Mutations in a minibinder against a Salinimicrobium YwqK family antitoxin

A tryptophan, accompanied by phenylalanine, tyrosine and leucine, marked the binding site on the strands of this YwqK family antitoxin from Salinimicrobium. A 64-residue minibinder laid two helices across that surface. All structures and binding effects described here were predicted by computation, not measured.

Target sequence: MKRLKILLLSSLMLSGSAIMAQENDIEKVFKQKGDLIEATFYHENGQVAQKGFYKDKELHGEWVAYDQNGNKKAIGKYSEGLKTGKWFFWNEEELSEVDFENNRIASVHKWKGDEGVVSK

Starting binder: SFSEEQIAYIVYLKQDSNIKVDLKQIKVLLKSPKVSKEEKKVLRSMRKTLKEMQRIIRKVFKAN

Structure prediction before any mutation:
């Protein structure tokens, strides 16, 4: 009997606001945005897993990854398909910075979220 | 012009290749005595996130 699948589809249609993201068949979405293509990849639970841009057959611009609860896990930029500049990775509320040069790890270090707190 | 599926496949290949490069570099750095314990903790955290990102795109494209 198709009990579980029917319930999920009915709930999705009744909700109405989560059109494509609530269907279990949707694993990726690509949208034209001017000369960019916005790519979105989804977790099994329908939450966004990765999102970013693509230009001229290359990874481009800001890319972000999320866990299954919608929390950021990684963010950084591509230029002409290569990781460049500063990339940030979250693990259990700790933020790490990884500096890339020519798509290679040049340096890494851990950030303390409140390190700059002055609170006079 | 490229179809949506062709674009998706190219994006997947580019991301997967980029992640493979990162994972190989992390493997080398984790064995280096010149990399501090604190830096290795960052690299292990980065590796965990990269592997999850790779798992997602490979599952979407059913890459072996």
């Amino acid at each position: 009997m198709k009990r579980l699948k029917i319930l999920l589809l009915s709930s999705l249609m009744l909700s109405g606001s989560a059109i494509m993201a609530q269907e279990n068949d949707i694993e990726k979405v690509f949208k034209q945005k001017g000369d960019l293509i916005e790519a979105t990849f989804y977790h099994e639970n329908g939450q966004v897993a990765q999102k970013g841009f693509y230009k001229d057959k290359e990874l481009h611009g800001e890319w972000v990854a999320y866990d299954q609860n919608g929390n950021k896990k990684a963010i950084g930029k591509y230029s002409e398909g290569l990781k460049t500049g500063k990339w940030f990775f979250w693990n259990e509320e700790e933020l790490s910075e990884v500096d890339f040069e020519n798509n290679r790890i040049a340096s890494v270090h851990k950030w303390k979220g409140d390190e700059g707190v002055v609170s006079k | 012009s490229f179809s949506e599926e062709q674009i998706a496949y190219i994006v997947y290949l580019k991301q997967d290749s980029n992640i493979k490069v990162d994972l190989k570099q992390i493997k080398v750095l984790l064995k280096s005595p010149k990399v501090s314990k604190e830096e290795k903790k960052v690299l292990r955290s980065m590796r965990k996130t990269l592997k999850e990102m790779q798992r997602i795109i490979r599952k979407v494209f059913k890459a072996n």

Each variant was compared with its parent, the best design up to that point. Mutations were always in the binder, and residues of the antitoxin are labelled as the target's.

Aspartate in place of Glu4, glutamate in place of Ala8 and arginine in place of Ile57 scored below the parent. Glu8 formed a salt bridge with target Lys28 and Arg57 a hydrogen bond with target Gln50, but the shorter Asp4 lost target Phe30. The new polar contacts may not have repaid the cost of shedding water.

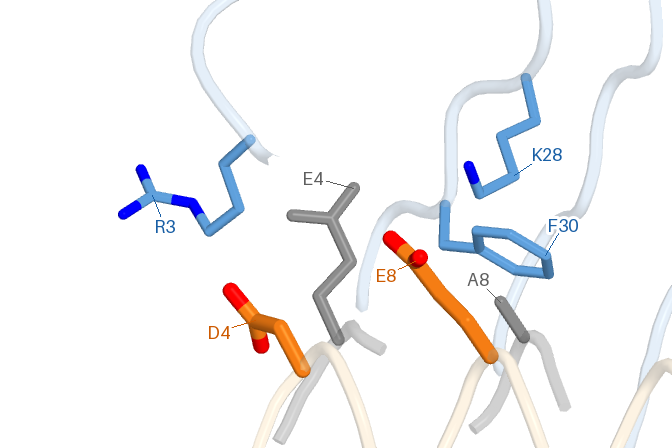
Glu8 and Asp4 near target Lys28 and Phe30, with old side chains gray, new ones orange and target residues blue. Each close-up shows one of several predicted models, with close polar atoms joined by dashes; only those that persist from model to model count as bonds in the text.

Asparagine in place of Gln15, with lysine in place of Ser45, was predicted to be neutral. Asn15 still touched target Leu59 but no longer reached Gln50 or Trp63. Lys45 paired with target Glu94 while approaching the like charge of Lys110, so gains and losses may have cancelled.

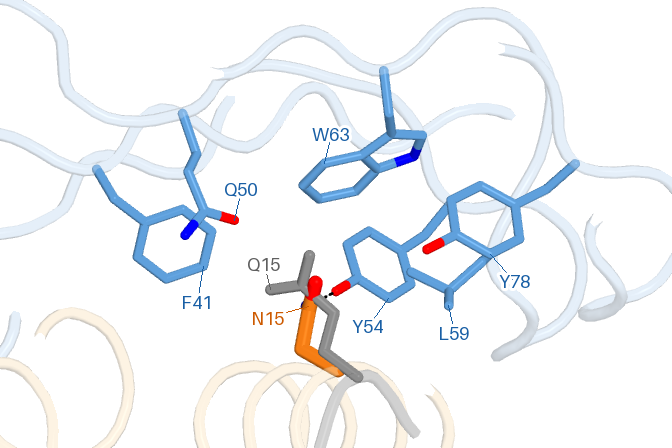
Asparagine in place of Gln15, with target Gln50, Leu59 and Trp63.

A variant with phenylalanine in place of Met53 and glutamate in place of Arg55 ranked about level with the parent. The ring exchanged contact with target Gln50 for Ala74, keeping Ala65. Glu55 gave up the salt bridge to target Glu44, suggesting that this pair was dispensable.

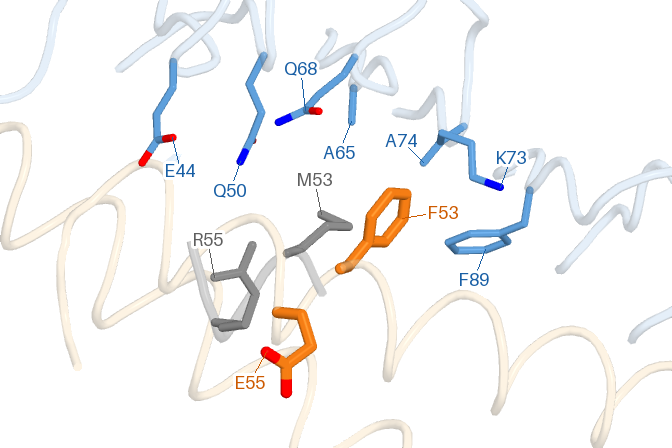
Phe53 and Glu55 with target Glu44, Gln50, Ala65 and Ala74.

Tyrosine in place of Ala8 and arginine in place of Asp22 ranked far lower, and no reliable complex was predicted. Ala8 had rested against target Lys28 and Phe30, where a ring might not fit. Asp22 had paired with target Lys83, which arginine would be expected to repel.

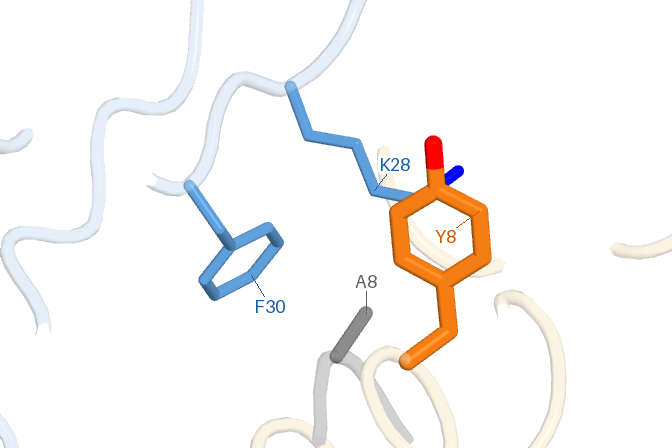
Tyrosine in place of Ala8, overlaid on the parent's pose beside target Lys28 and Phe30.

With tryptophan in place of Glu4 and serine in place of Glu38, predicted affinity hardly changed. Trp4 kept target Phe30 and added Gln22 and Ile37, perhaps offsetting the loss of Glu38's salt bridge to target Lys110.

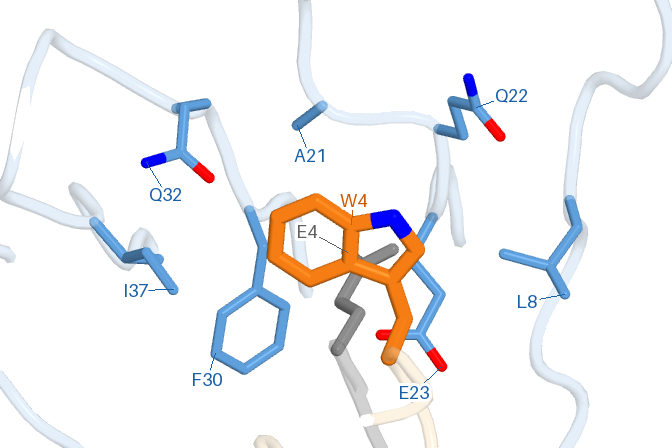
Tryptophan in place of Glu4, with target Gln22, Phe30 and Ile37.

Glycine in place of Asp22 and lysine in place of Met53 scored far below the parent, leaving the binding mode uncertain. Glycine removed the partner of target Lys83 and tends to weaken helices, while lysine brought a charge to where methionine had covered target Ala65. Either could have been responsible.

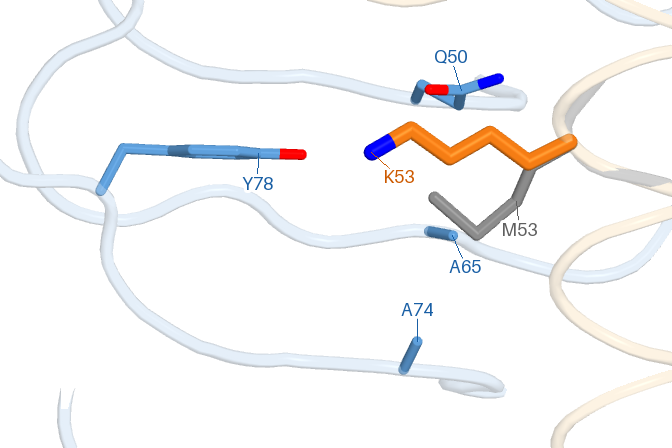
Lysine in place of Met53, overlaid on the parent's pose near target Gln50 and Ala65.

Leucine in place of Gln15 and threonine in place of Val42 increased predicted affinity, and this variant became the parent. Leu15 gave up the hydrogen bond to target Gln50 but stayed against Leu59 and Trp63, plausibly a better match for those nonpolar neighbours. Thr42 retained target Ser96, Val108 and His109, its hydroxyl perhaps suiting that partly polar patch. Binder Glu52 also gained a salt bridge to target Lys73.

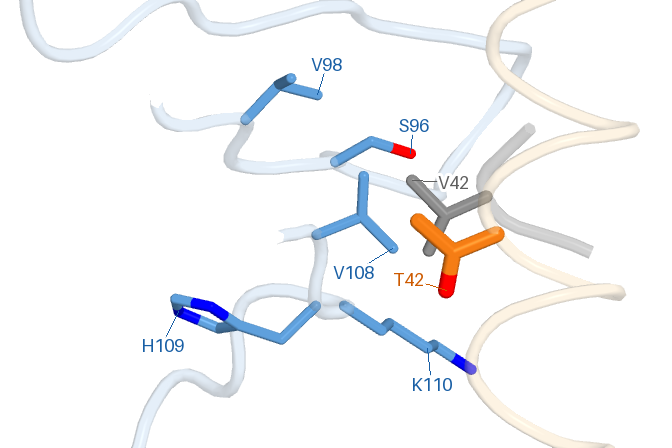
Threonine in place of Val42, with target Ser96, Val108 and His109.

Glutamine in place of Lys14, with lysine in place of Arg55, ranked higher and was carried forward. Gln14 traded a salt bridge with target Glu58 for hydrogen bonds to the backbone of Lys57 and Leu59. Neither side chain at binder position 55 held a steady contact in this comparison, so the amide was the likelier source of the gain.

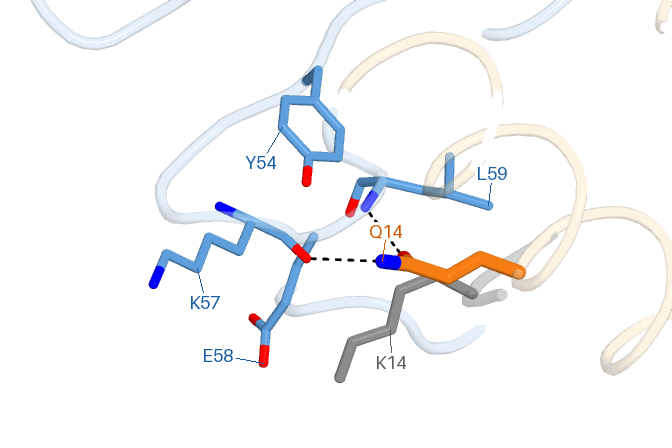
Glutamine in place of Lys14, with target Lys57, Glu58 and Leu59.

Glycine in place of Met53, leucine in place of Ile56 and serine in place of Phe61 were predicted to be strongly deleterious. Position 53 lost target Lys73 and Ala74, position 61 lost target Phe41, and Leu56 only grazed target His43 and its neighbours. Together they probably removed too much packing from the second helix.

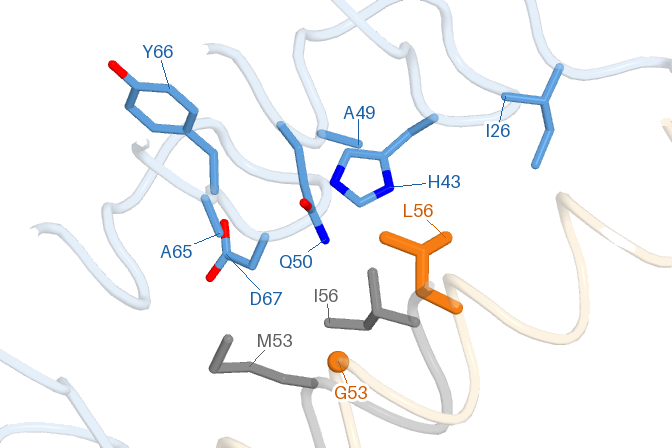
Leu56 and Gly53 near target His43, Ala49, Gln50 and Ala65.

Glutamine in place of Glu4, glutamate in place of Tyr9 and phenylalanine in place of Glu52 scored much like the parent. Gln4 loosened from target Phe30, and Glu9 lost the tyrosine's contact with target Gln22. Phe52 lay against target Asp67, Gln68 and Lys73, removing both an attraction to Lys73 and a repulsion from Asp67, possibly an even trade.

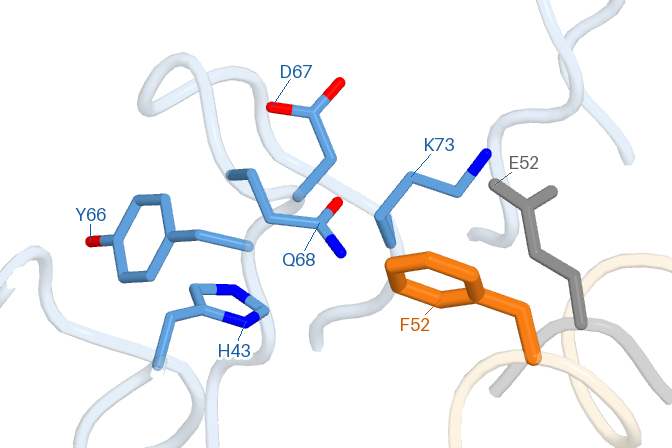
Phenylalanine in place of Glu52, with target Asp67, Gln68 and Lys73.

Predicted affinity decreased with tryptophan in place of Glu4 and tyrosine in place of Val60. Trp4 again covered target Phe30 and Ile37, whereas Tyr60 left the valine's site on target Tyr42 and Ala49 for Lys28. Binder Glu5 lost its salt bridge to that lysine. Since Trp4 had been tolerated earlier, the bulkier Tyr60 was the more likely cause.

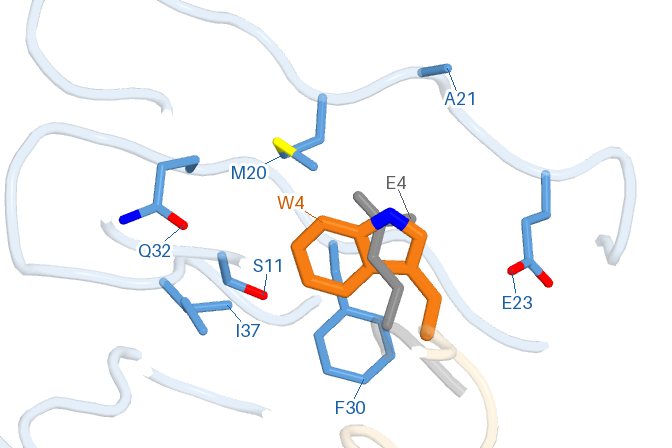
Tryptophan in place of Glu4 near target Phe30 and Ile37, with the parent overlaid on the new pose.

Isoleucine in place of Val11, serine in place of Asn18 and valine in place of Thr49 scored above the parent and replaced it. Ile11 kept target Phe41, Tyr54 and Trp63, and its extra carbon may have filled that aromatic cluster better. Ser18 hydrogen-bonded to target Tyr78, where asparagine had bonded to Asn103. Val49 lost a hydrogen bond to the backbone of target Trp90 but remained on Lys73 and Phe89. The individual contributions were not separated.

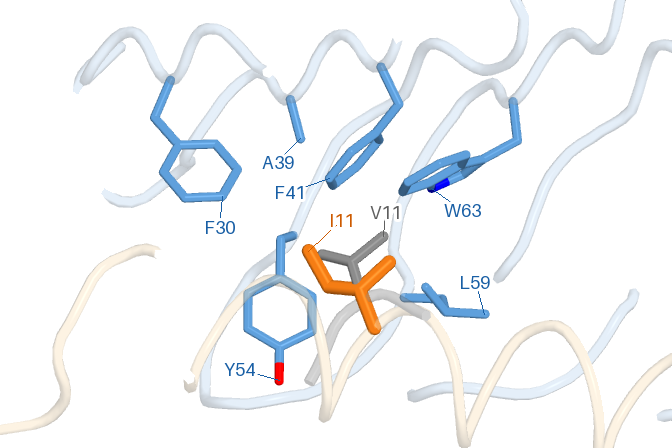
Isoleucine in place of Val11, with target Phe41, Tyr54 and Trp63.

Tryptophan in place of Gln14 and histidine in place of Lys62 were neutral in the prediction. Trp14 kept the hydrogen bond to the backbone of target Lys57 and lay over Glu58, Leu59 and Gly81, perhaps compensating for the lost bond to Leu59. His62 preserved the hydrogen bond to the backbone of target Asp25.

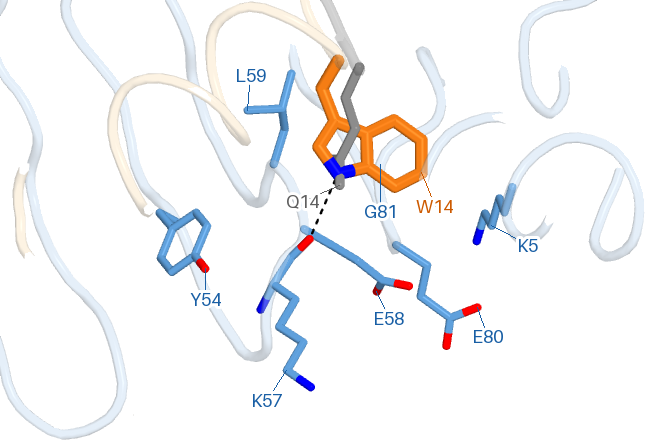
Tryptophan in place of Gln14, with target Lys57, Glu58, Leu59 and Gly81.

Phenylalanine in place of Ile56 and methionine in place of Phe61 left the ranking essentially unchanged. Phe56 added target Ala49 to His43, while Met61 lost target Ile26 and Phe41. The binder shifted and its Tyr12 reached target Phe41, which may have compensated.

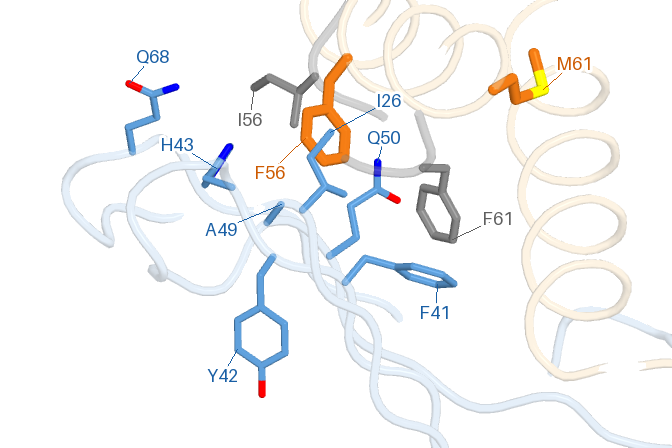
Phe56 and Met61 near target Ile26, Phe41, His43 and Ala49.

A variant with leucine in place of both Ser18 and Phe61 also scored close to the parent. Leu18 replaced the hydrogen bond to target Tyr78 with packing. Leu61 left target Ile26 and Phe41, but binder Ala8, Tyr9 and Tyr12 took up those contacts, suggesting that Phe61 itself was replaceable.

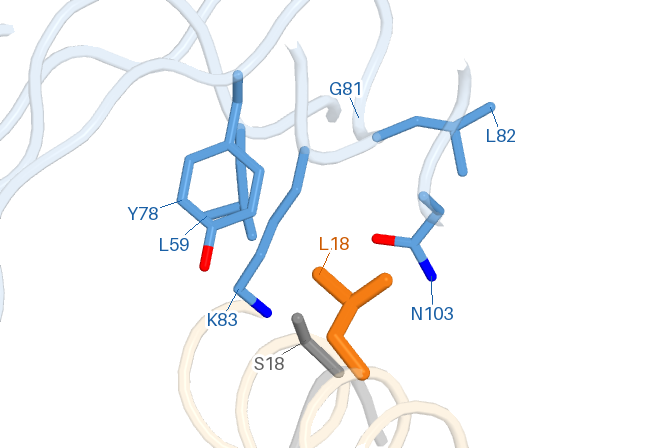
Leucine in place of Ser18, with target Tyr78, Lys83 and Asn103.

Glutamine in place of Glu5, lysine in place of Gln6 and methionine in place of Gln25 had little effect on predicted affinity. Gln5 kept the hydrogen bond to the backbone of target Ile26, shedding both attraction to Lys28 and repulsion from Asp25. Position 6 stayed out of contact. Met25 lost hydrogen bonds to the target backbone but still packed against Arg104 and Ile105, which apparently sufficed.

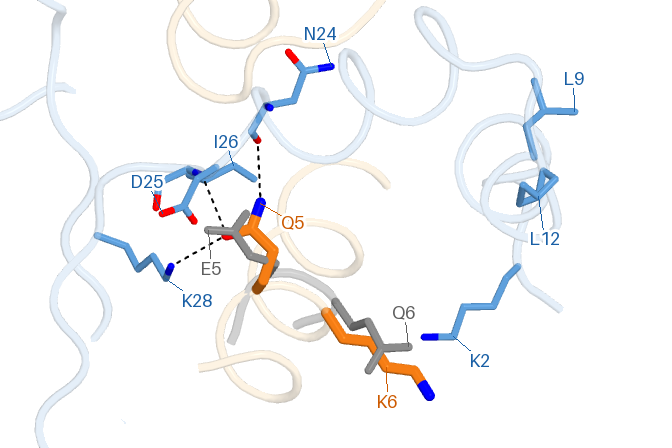
Gln5 and Lys6 near target Asp25, Ile26 and Lys28.

Glutamate in place of Ile11 and alanine in place of Ile56 ranked lower. The binder shifted, with Glu11 leaving target Phe41 and Trp63 while contacting Phe30 and Tyr54, and Ala56 scarcely reaching target His43. A carboxylate was probably costly in the aromatic cluster, although the smaller residue at 56 could also have contributed.

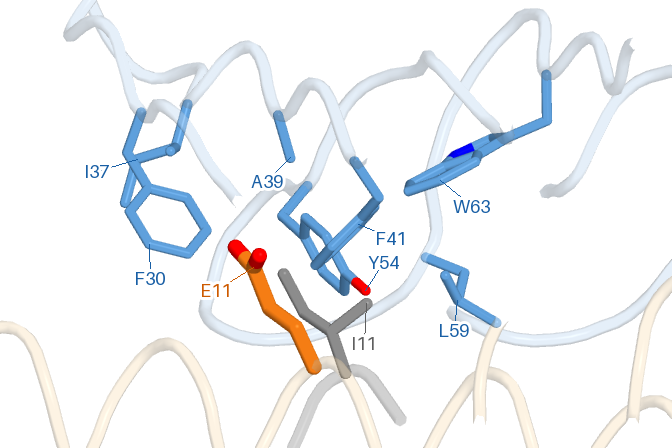
Glutamate in place of Ile11, with target Phe30, Phe41, Tyr54 and Trp63.

Tyrosine in place of Ser1 and tryptophan in place of Lys62 were predicted to be deleterious. Position 1 made no lasting contact before or after. Trp62 lost the packing on target Asn24 and Asp25 and the hydrogen bond to the Asp25 backbone. Histidine had kept that bond, so its loss may have mattered more than the loss of charge.

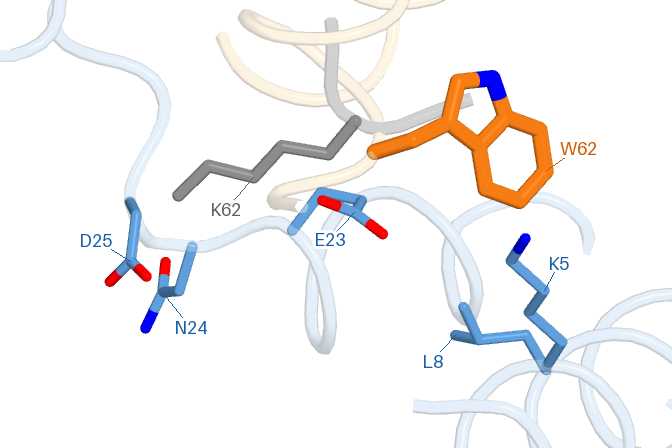
Tryptophan in place of Lys62, with target Asn24 and Asp25.

Leucine in place of Glu4, aspartate in place of Glu5 and valine in place of Leu43 scored below the parent. Leu4 kept target Phe30 and Val43 kept target Val108. The shorter Asp5 still paired with target Lys28 but missed the Ile26 backbone, and binder Lys62 lost its bond to target Asp25. Weaker anchoring there was one possible explanation.

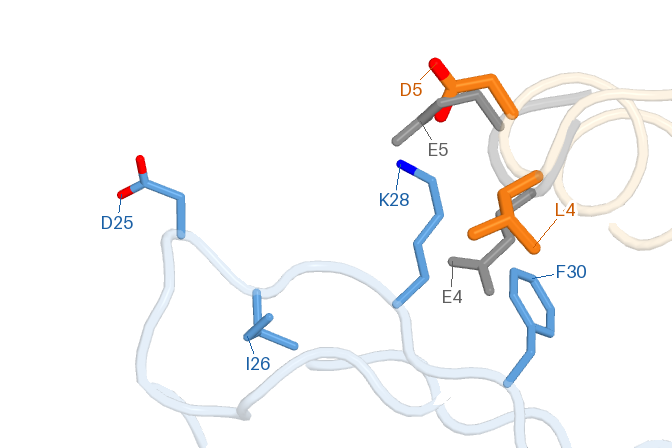
Asp5 and Leu4 near target Asp25, Ile26, Lys28 and Phe30.

The best design carried Ile11, Gln14, Leu15, Ser18, Thr42, Val49 and Lys55. It ranked far higher than the starting binder, with a confidently predicted interface.

Final binder: SFSEEQIAYIIYLQLDSSIKVDLKQIKVLLKSPKVSKEEKKTLRSMRKVLKEMQKIIRKVFKAN

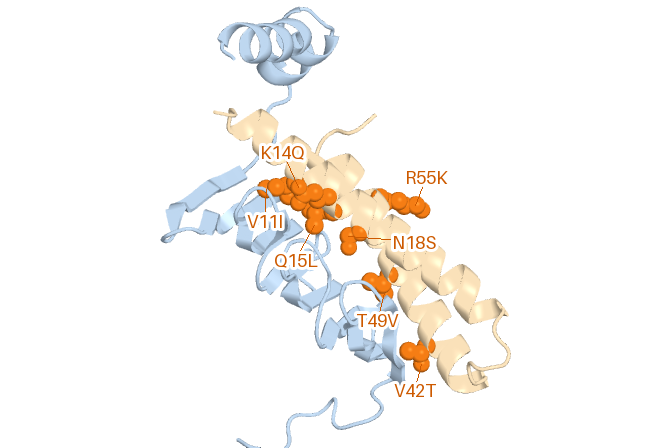
The final complex, with the target pale blue, the binder pale orange and side chains that differ from the start as orange spheres.

On the first helix, the predictions favored nonpolar residues at 11 and 15 against the target's Trp63 cluster, and a hydrogen-bond donor at 14 for the backbone near target Lys57. They also favored keeping position 8 small, Asp22 opposite target Lys83, and a side chain at 5 long enough to reach the backbone of target Ile26.

On the second helix, the favored design placed threonine at 42 by target Val108, and nonpolar Met46 and Val49 over target Phe89. Methionine or phenylalanine suited 53, isoleucine or phenylalanine 56, and valine 60, with lysine or histidine just beyond at 62. Judging from combined mutations, the changes to avoid were charge at 8, 11 or 53, removal of Asp22, large rings at 8, 60 or 62, and stripping side chains from 53 and 56. Packing and hydrogen bonds to the target backbone generally appeared more useful than additional salt bridges.